The target was the MPN domain of the UPF0758 protein YicR from Salmonella agona.

Target sequence: ALLSPEMTREFLQSQLTGEEREIFLVIFLDAQHRVLQHSRLFSGTLNHVEVHPREIVREAIKLNASAVILAHNHPSGCAEPSKADKLITERVIKCCQFMDIRVLDHLIIGRGEYVSFAERGWI

Starting minibinder sequence: DDEEDYEILIRIKERFEKFIRHNGGGRYYLRVKDAIERFRKGEMDFDEVIDAMEDIYEEAIREQQ

In silico complex, binder last:
Amino acid sequence: ALLSPEMTREFLQSQLTGEEREIFLVIFLDAQHRVLQHSRLFSGTLNHVEVHPREIVREAIKLNASAVILAHNHPSGCAEPSKADKLITERVIKCCQFMDIRVLDHLIIGRGEYVSFAERGWI
Amino acid sequence: DDEEDYEILIRIKERFEKFIRHNGGGRYYLRVKDAIERFRKGEMDFDEVIDAMEDIYEEAIREQQ
């Protein structure tokens, strides 16, 4: 099924709000932006998760995905991205580019708030 | 396992070949094929092949700019 931006945010909030650890979730999409699968790929601590861009790529290739949406939560409740969040987003985009995989957005889920990289113009 | 990794690399190569074709890269094509052959021979691991492909991508991008 196709996801609207609002449906995507609501889904991600339902999956990630209240999580005690940082969870990094990826939604994998086909060429028409239909959802193929979502996966909780990395799990970390209260304030850190180690993200491996090549694991995102491996999974995208296995699913024959053409696009991805990235998401993670901040257990603190504050959705503002850290510098590390911005840097890892850049690394994922770079790893995806040569394989023609588009990173459509990165959403950070807090408590009652969120940040979208796309809404900020960073993607 | 190595068989799954090989299949993934082949699929990555297919996508990368599309990029290379649009960016004038016959010699890049051969370098990608060589990297995957070295993976098959056990001379390179998965990450080393991906590193090589990324290097070729960056080189191709620089030549267009």

All structures described here were computed, and the binding outcomes are predictions drawn from them rather than measurements.

The first design made R11E and I12V in binder helix 1. R11 had rested on target I61 and hydrogen-bonded to its backbone, while I12 touched target I61 and M99. What followed for predicted binding was severe impairment. No reliable pose emerged. Glutamate cannot donate arginine's hydrogen bond and valine fills less space, so either could have contributed.

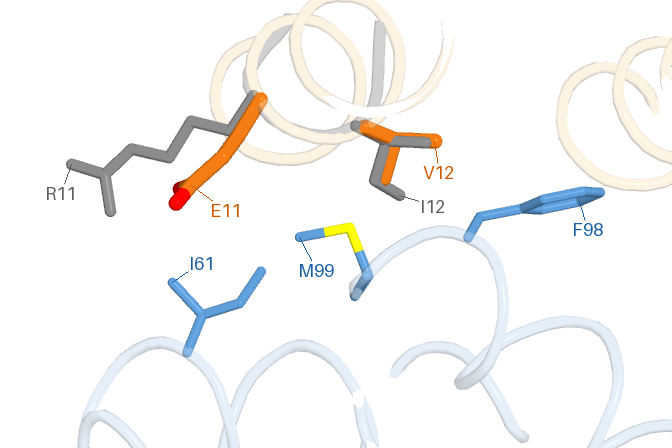
R11E and I12V near target I61, F98 and M99, with the old binder overlaid on the new pose, old side chains gray, new ones orange and target residues blue. Here and below, any dashes link polar atoms that lie close in one sampled model; the description keeps to bonds found in a majority of the models.

F16L and F46E replaced rings in helices 1 and 3 that lay against target F98 and R58, respectively. Our model estimated that the pair diminished binding. E46 formed a salt bridge with target R58, but L16 had no lasting contact, suggesting that the new charge pair could not repay the lost aromatic packing.

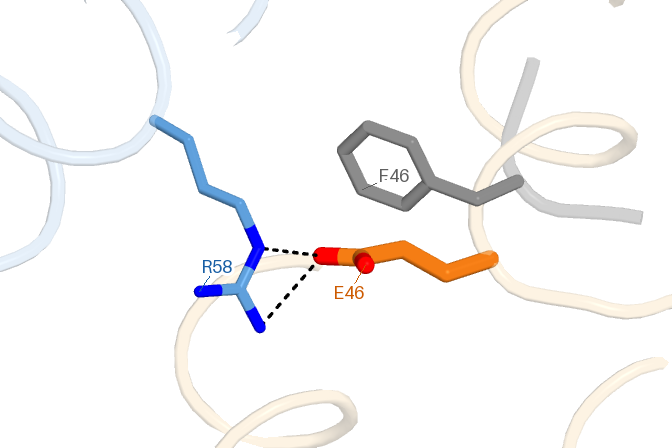
F46E beside target R58.

Next came K18R, at a helix 1 lysine that grazed target D100, and I50L, at a helix 3 isoleucine touching target R54 and F98. There was reason to expect slightly stronger binding, and this design became the current lead. R18 had no steady partner and L50 touched only target R54, so the contacts did not explain the gain.

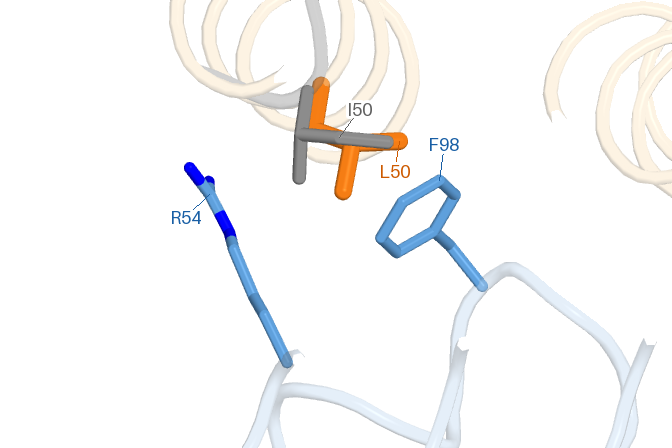
I50L with target R54 and F98.

D5Q and D47E altered two aspartates: D5 in helix 1 paired with target R58, and D47 in helix 3 held target R54 by a salt bridge and a backbone hydrogen bond. The binder was predicted to be about as potent as the current lead, which stayed. The pose shifted, Q5 disengaged and E47 took over target R58, perhaps offsetting the losses.

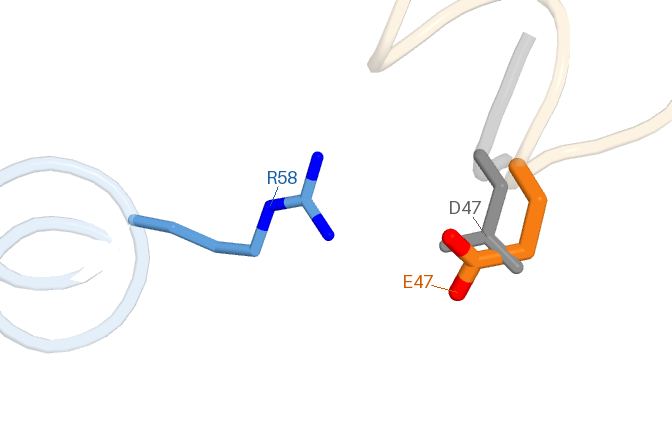
D47E near target R58, with the old binder overlaid on the new pose.

R15W was combined with Y57L. From helix 1, R15 had lain across target I61 and M99, hydrogen-bonding to N64 and the backbones of A65 and M99; Y57 in helix 3 touched target F98. The predicted consequence was a large loss of binding. The binder found no dependable placement, plausibly because tryptophan could not reproduce arginine's network, though losing the tyrosine ring may also have mattered.

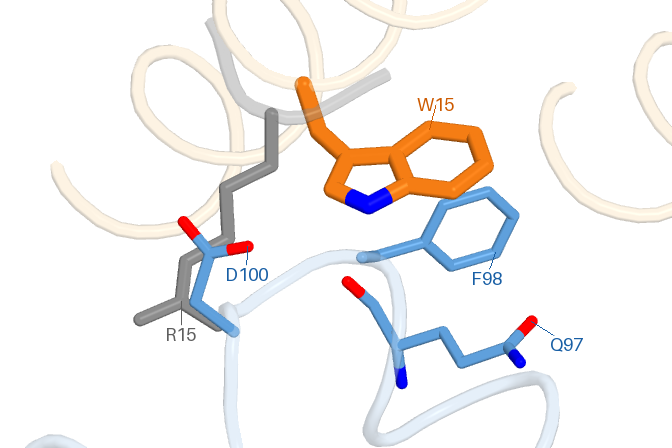
R15W near target Q97, F98 and D100, with the old binder overlaid on the new pose.

Y57Q and E58Q changed helix 3 neighbours that leaned on target F98 and brushed target K94, respectively. We estimated that they greatly diminished binding. Q57 still touched target F98 and hydrogen-bonded to its backbone, while Q58 stayed marginal and binder E54 lost its bridge to target R54. Glutamine was probably a poor substitute for an aromatic face.

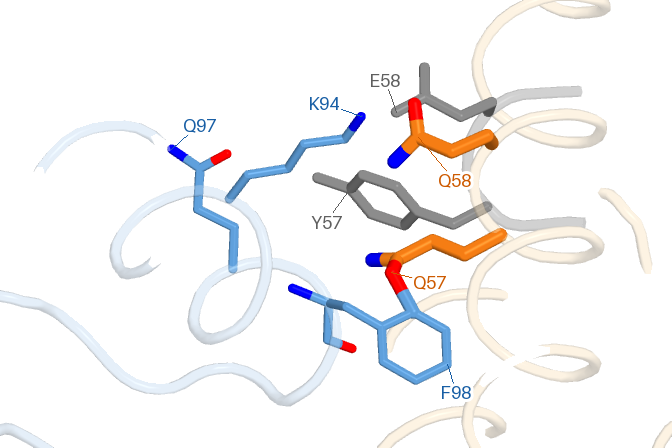
Y57Q and E58Q with target K94, Q97 and F98.

R11L and R15I exchanged both arginines that bonded to the target backbone, R11 at I61 and K62, and R15 at A65 and M99. Binding was expected to be far weaker. No convincing complex formed, consistent with a need for hydrogen-bond donors that hydrocarbon side chains cannot supply.

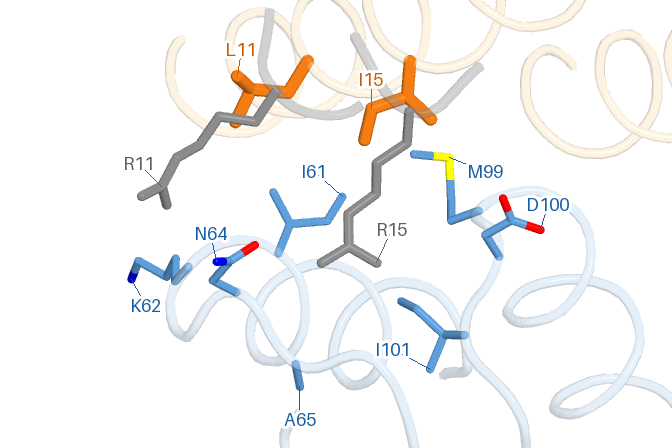
R11L and R15I facing target I61, K62, N64, A65 and M99.

Another design paired R11E with Y57F, altering the arginine at target I61 and K62 and the tyrosine on target F98. These mutations appeared, in the model, to render the binder far less potent than the current lead. The pose was uncertain. Because F57 kept the ring, I suspected the carboxylate placed near the target's backbone carbonyls.

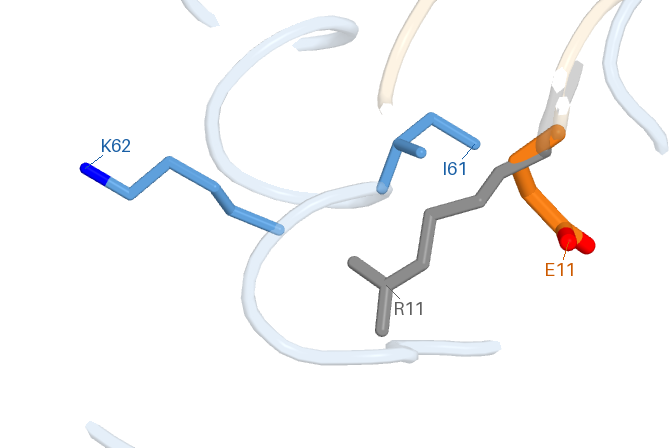
R11E beside target I61 and K62.

In helix 3, F46D and M53Y replaced residues resting on target R58 and F98, respectively. What followed in the prediction was impaired binding. D46 made a salt bridge with target R58 and Y53 stayed on target F98, but binder R11 lost its bonds to the target backbone. As with F46E, an acid may have served less well than a ring against the arginine.

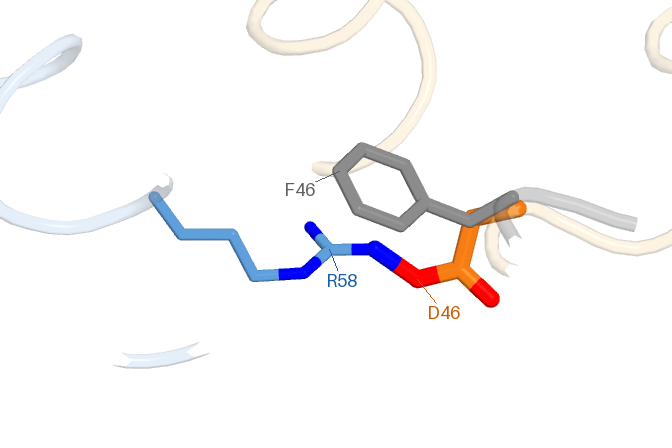
F46D beside target R58.

R11E was then joined by E54I. R11 had bonded to the backbone of target I61 and K62, while E54 in helix 3 paired with target R54 and touched F98. Our model estimated sharply diminished binding. I54 settled against target C95 and F98, and E11 touched target I61 without hydrogen bonds, pointing again to the charge reversal as a likely cost.

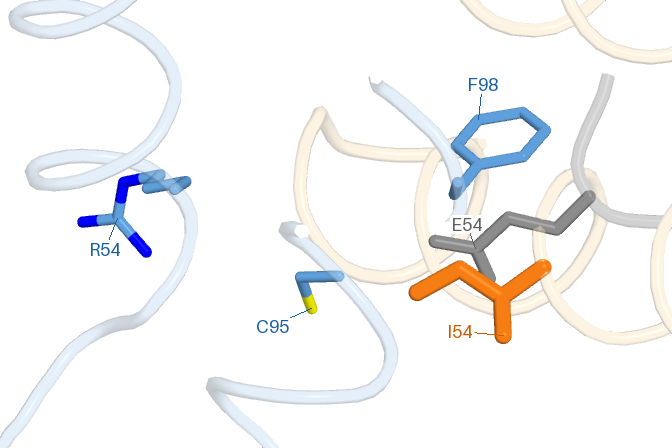
E54I among target R54, C95 and F98.

D51E and E54L changed two helix 3 acids that shared target R54, with E54 also touching target F98. There was reason to expect much weaker binding. Lengthening one acid and removing the other may have disrupted the cluster around that arginine, but there was no trustworthy pose to check.

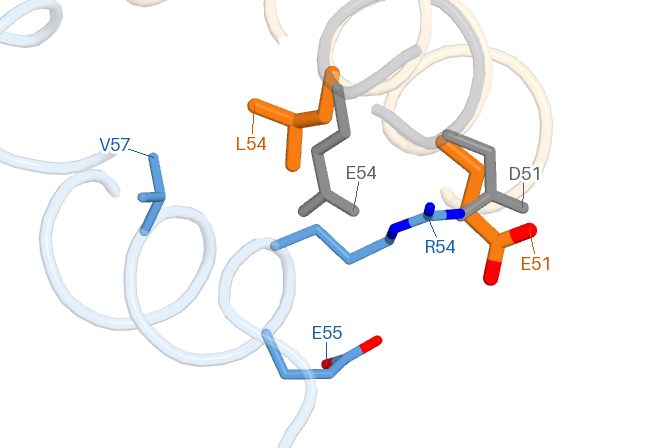
D51E and E54L near target R54, E55 and V57, with the old binder overlaid on the new pose.

F19W and I20L fell at helix 1 positions with no persistent target contact. The binder was predicted to be more potent than the current lead, and both mutations were carried forward. W19 skimmed target Q97 and F98, L20 stayed off the target, and binder Y57 gained contact with target Q97. The larger indole may have supported that edge of the interface, although neither mutation was tested alone.

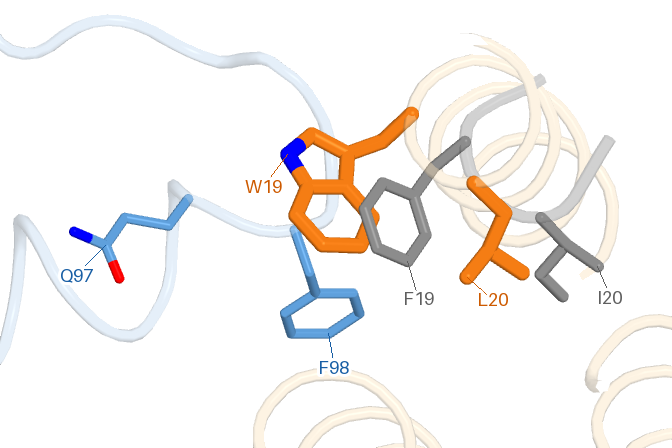
F19W and I20L near target Q97 and F98.

H22R and M53Y changed an unengaged helix 1 histidine and the methionine on target F98. The computed result was a slight enhancement of binding, making this the current lead. R22 formed a salt bridge with target D100, and Y53 lay against target F98. Either the charge pair or the ring could have helped, which made F46D the likelier cause of the earlier setback with M53Y.

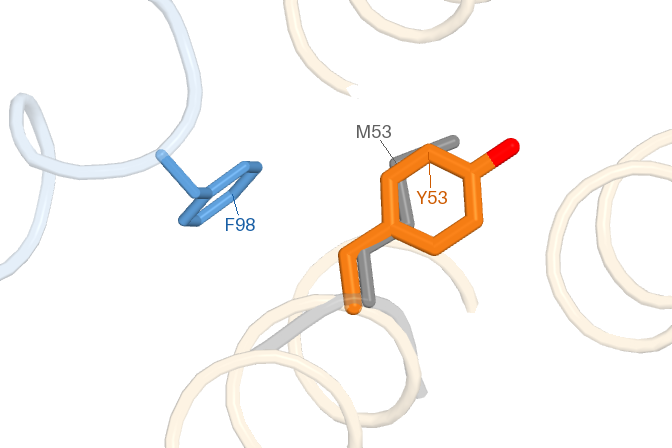
M53Y against target F98.

R11L and D51E revisited the arginine bonded to the backbone of target I61 and an aspartate paired with target R54. We estimated that they reduced binding. L11 still touched target I61 but could not hydrogen-bond. E51 kept its bridge, although binder E54 lost its own to target R54, so polar losses at both sites may have counted.

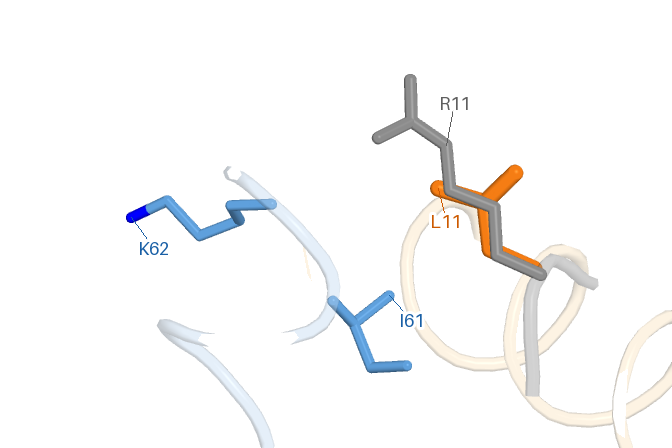
R11L beside target I61 and K62.

D1S altered the binder's N-terminal residue, which had no steady target partner, and Y57F the tyrosine that touched target Q97 and F98 and hydrogen-bonded to Q97. Binding was expected to be neither appreciably stronger nor weaker, and the current lead stood. S1 remained free and F57 preserved both packing contacts, suggesting that the ring mattered more than the hydroxyl.

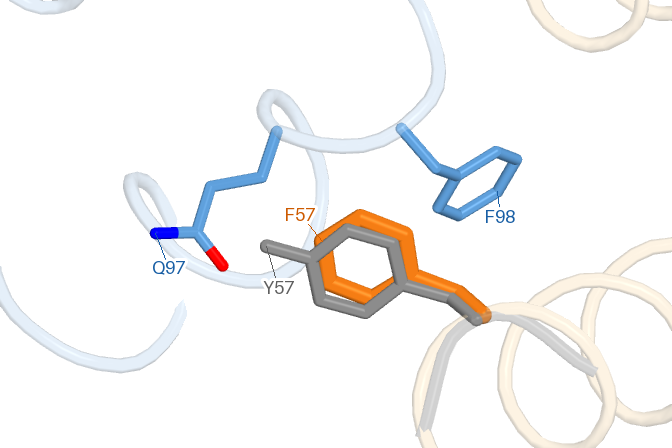
Y57F with target Q97 and F98.

W19R and D47W replaced the indole skirting target Q97, F98 and D100 and an aspartate holding target R54. As modelled, they rendered the binder far less potent than the current lead. R19 bonded to target D100 and the Q97 backbone, and W47 spread over target R54, E55 and R58. Binder F16 and Y53 both left target F98, however, which together with the lost aspartate probably outweighed the additions.

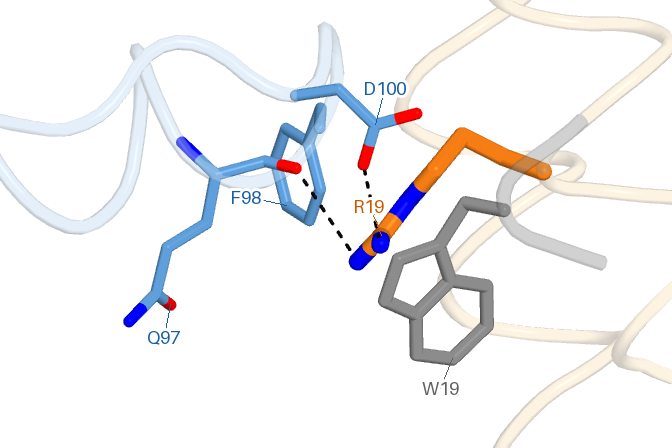
W19R near target Q97, F98 and D100.

In helix 1, I12V shortened the residue on target I61 and M99, and N23R changed one with no regular contact. What followed was a steep fall in predicted binding. V12 kept both partners and R23 found none, while the bridges from binder R18 to target D100 and binder D47 to target R54 disappeared. The local contacts did not explain so large an effect.

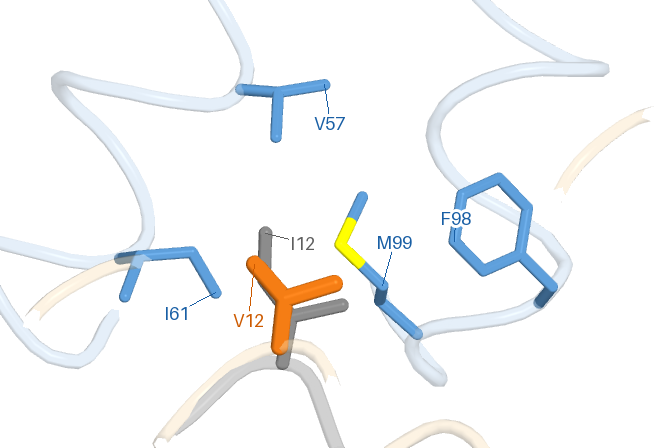
I12V among target V57, I61, F98 and M99.

R27K, at a helix 2 position without steady target contact, accompanied E54I, at the glutamate on target R54 and F98. Our model estimated essentially unchanged binding, so neither was kept. K27 stayed unengaged, while I54 nestled against target K94, C95 and F98, perhaps compensating in packing for the missing salt bridge.

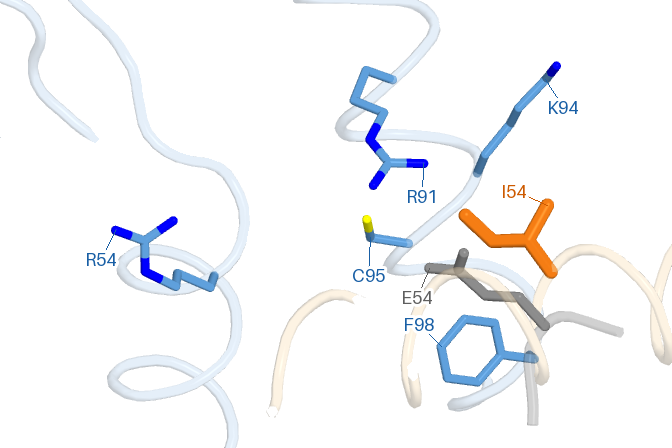
E54I with target R54, K94, C95 and F98.

R15H and F16I changed the arginine bonded to target N64, A65 and M99 and the phenylalanine on target F98. There was reason to expect far weaker binding. H15 bonded instead to the backbone of target F98, and I16 still touched that residue, but binder R18 and R22 both lost target D100. Histidine was probably too short to sustain arginine's network, though the lost ring may have added to the cost.

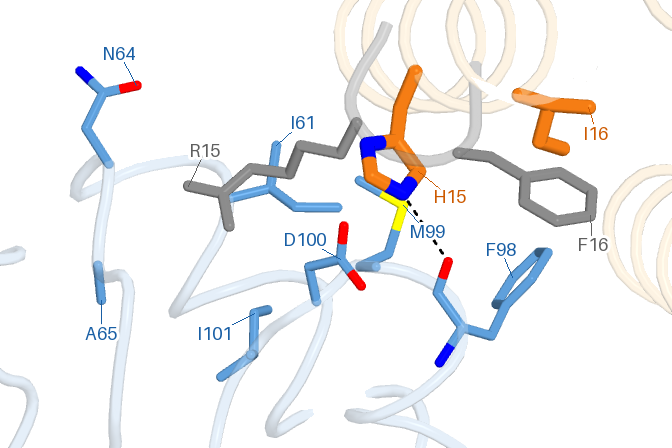
R15H and F16I near target N64, A65, F98, M99 and D100.

The best design overall carried K18R, F19W, I20L, H22R, I50L and M53Y. It had a confidently modelled interface and was predicted to bind far better than the start.

Final sequence: DDEEDYEILIRIKERFERWLRRNGGGRYYLRVKDAIERFRKGEMDFDEVLDAYEDIYEEAIREQQ

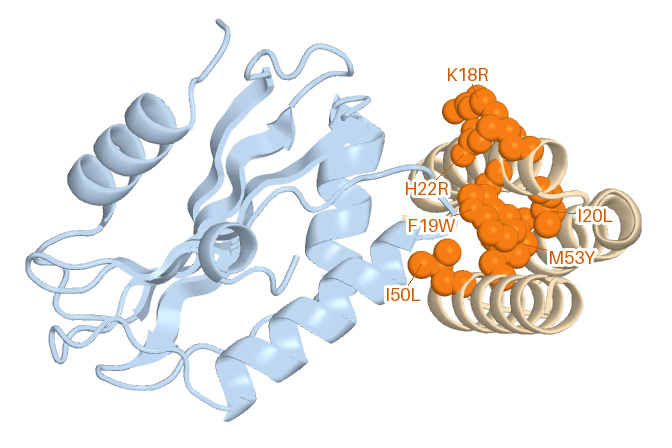
The final complex, with the target pale blue, the binder pale orange and side chains that differ from the start as orange spheres.

The predictions favored a binder that met this target with helices 1 and 3. On helix 1, they preferred arginines at 11 and 15 to donate hydrogen bonds to the target backbone, with isoleucine at 12 against target I61 and M99. Around target F98 they favored aromatic rings at binder positions 16, 53 and 57, with W19 and L20 nearby; the hydroxyl at 57 seemed dispensable. Complementary charges bordered this patch: binder R18 and R22 met target D100, binder E4 and D5 met target K62 and R58, and binder D47, D51 and E54 surrounded target R54. Those acids allowed some latitude, since designs containing D5Q with D47E, or E54I with R27K, held level.

The predictions argued against replacing binder R11 or R15, shortening I12, removing the rings at 16 or 57, putting an acid at 46, or putting tryptophan at 47. Because the mutations always came in pairs, these preferences for single positions remain inferences.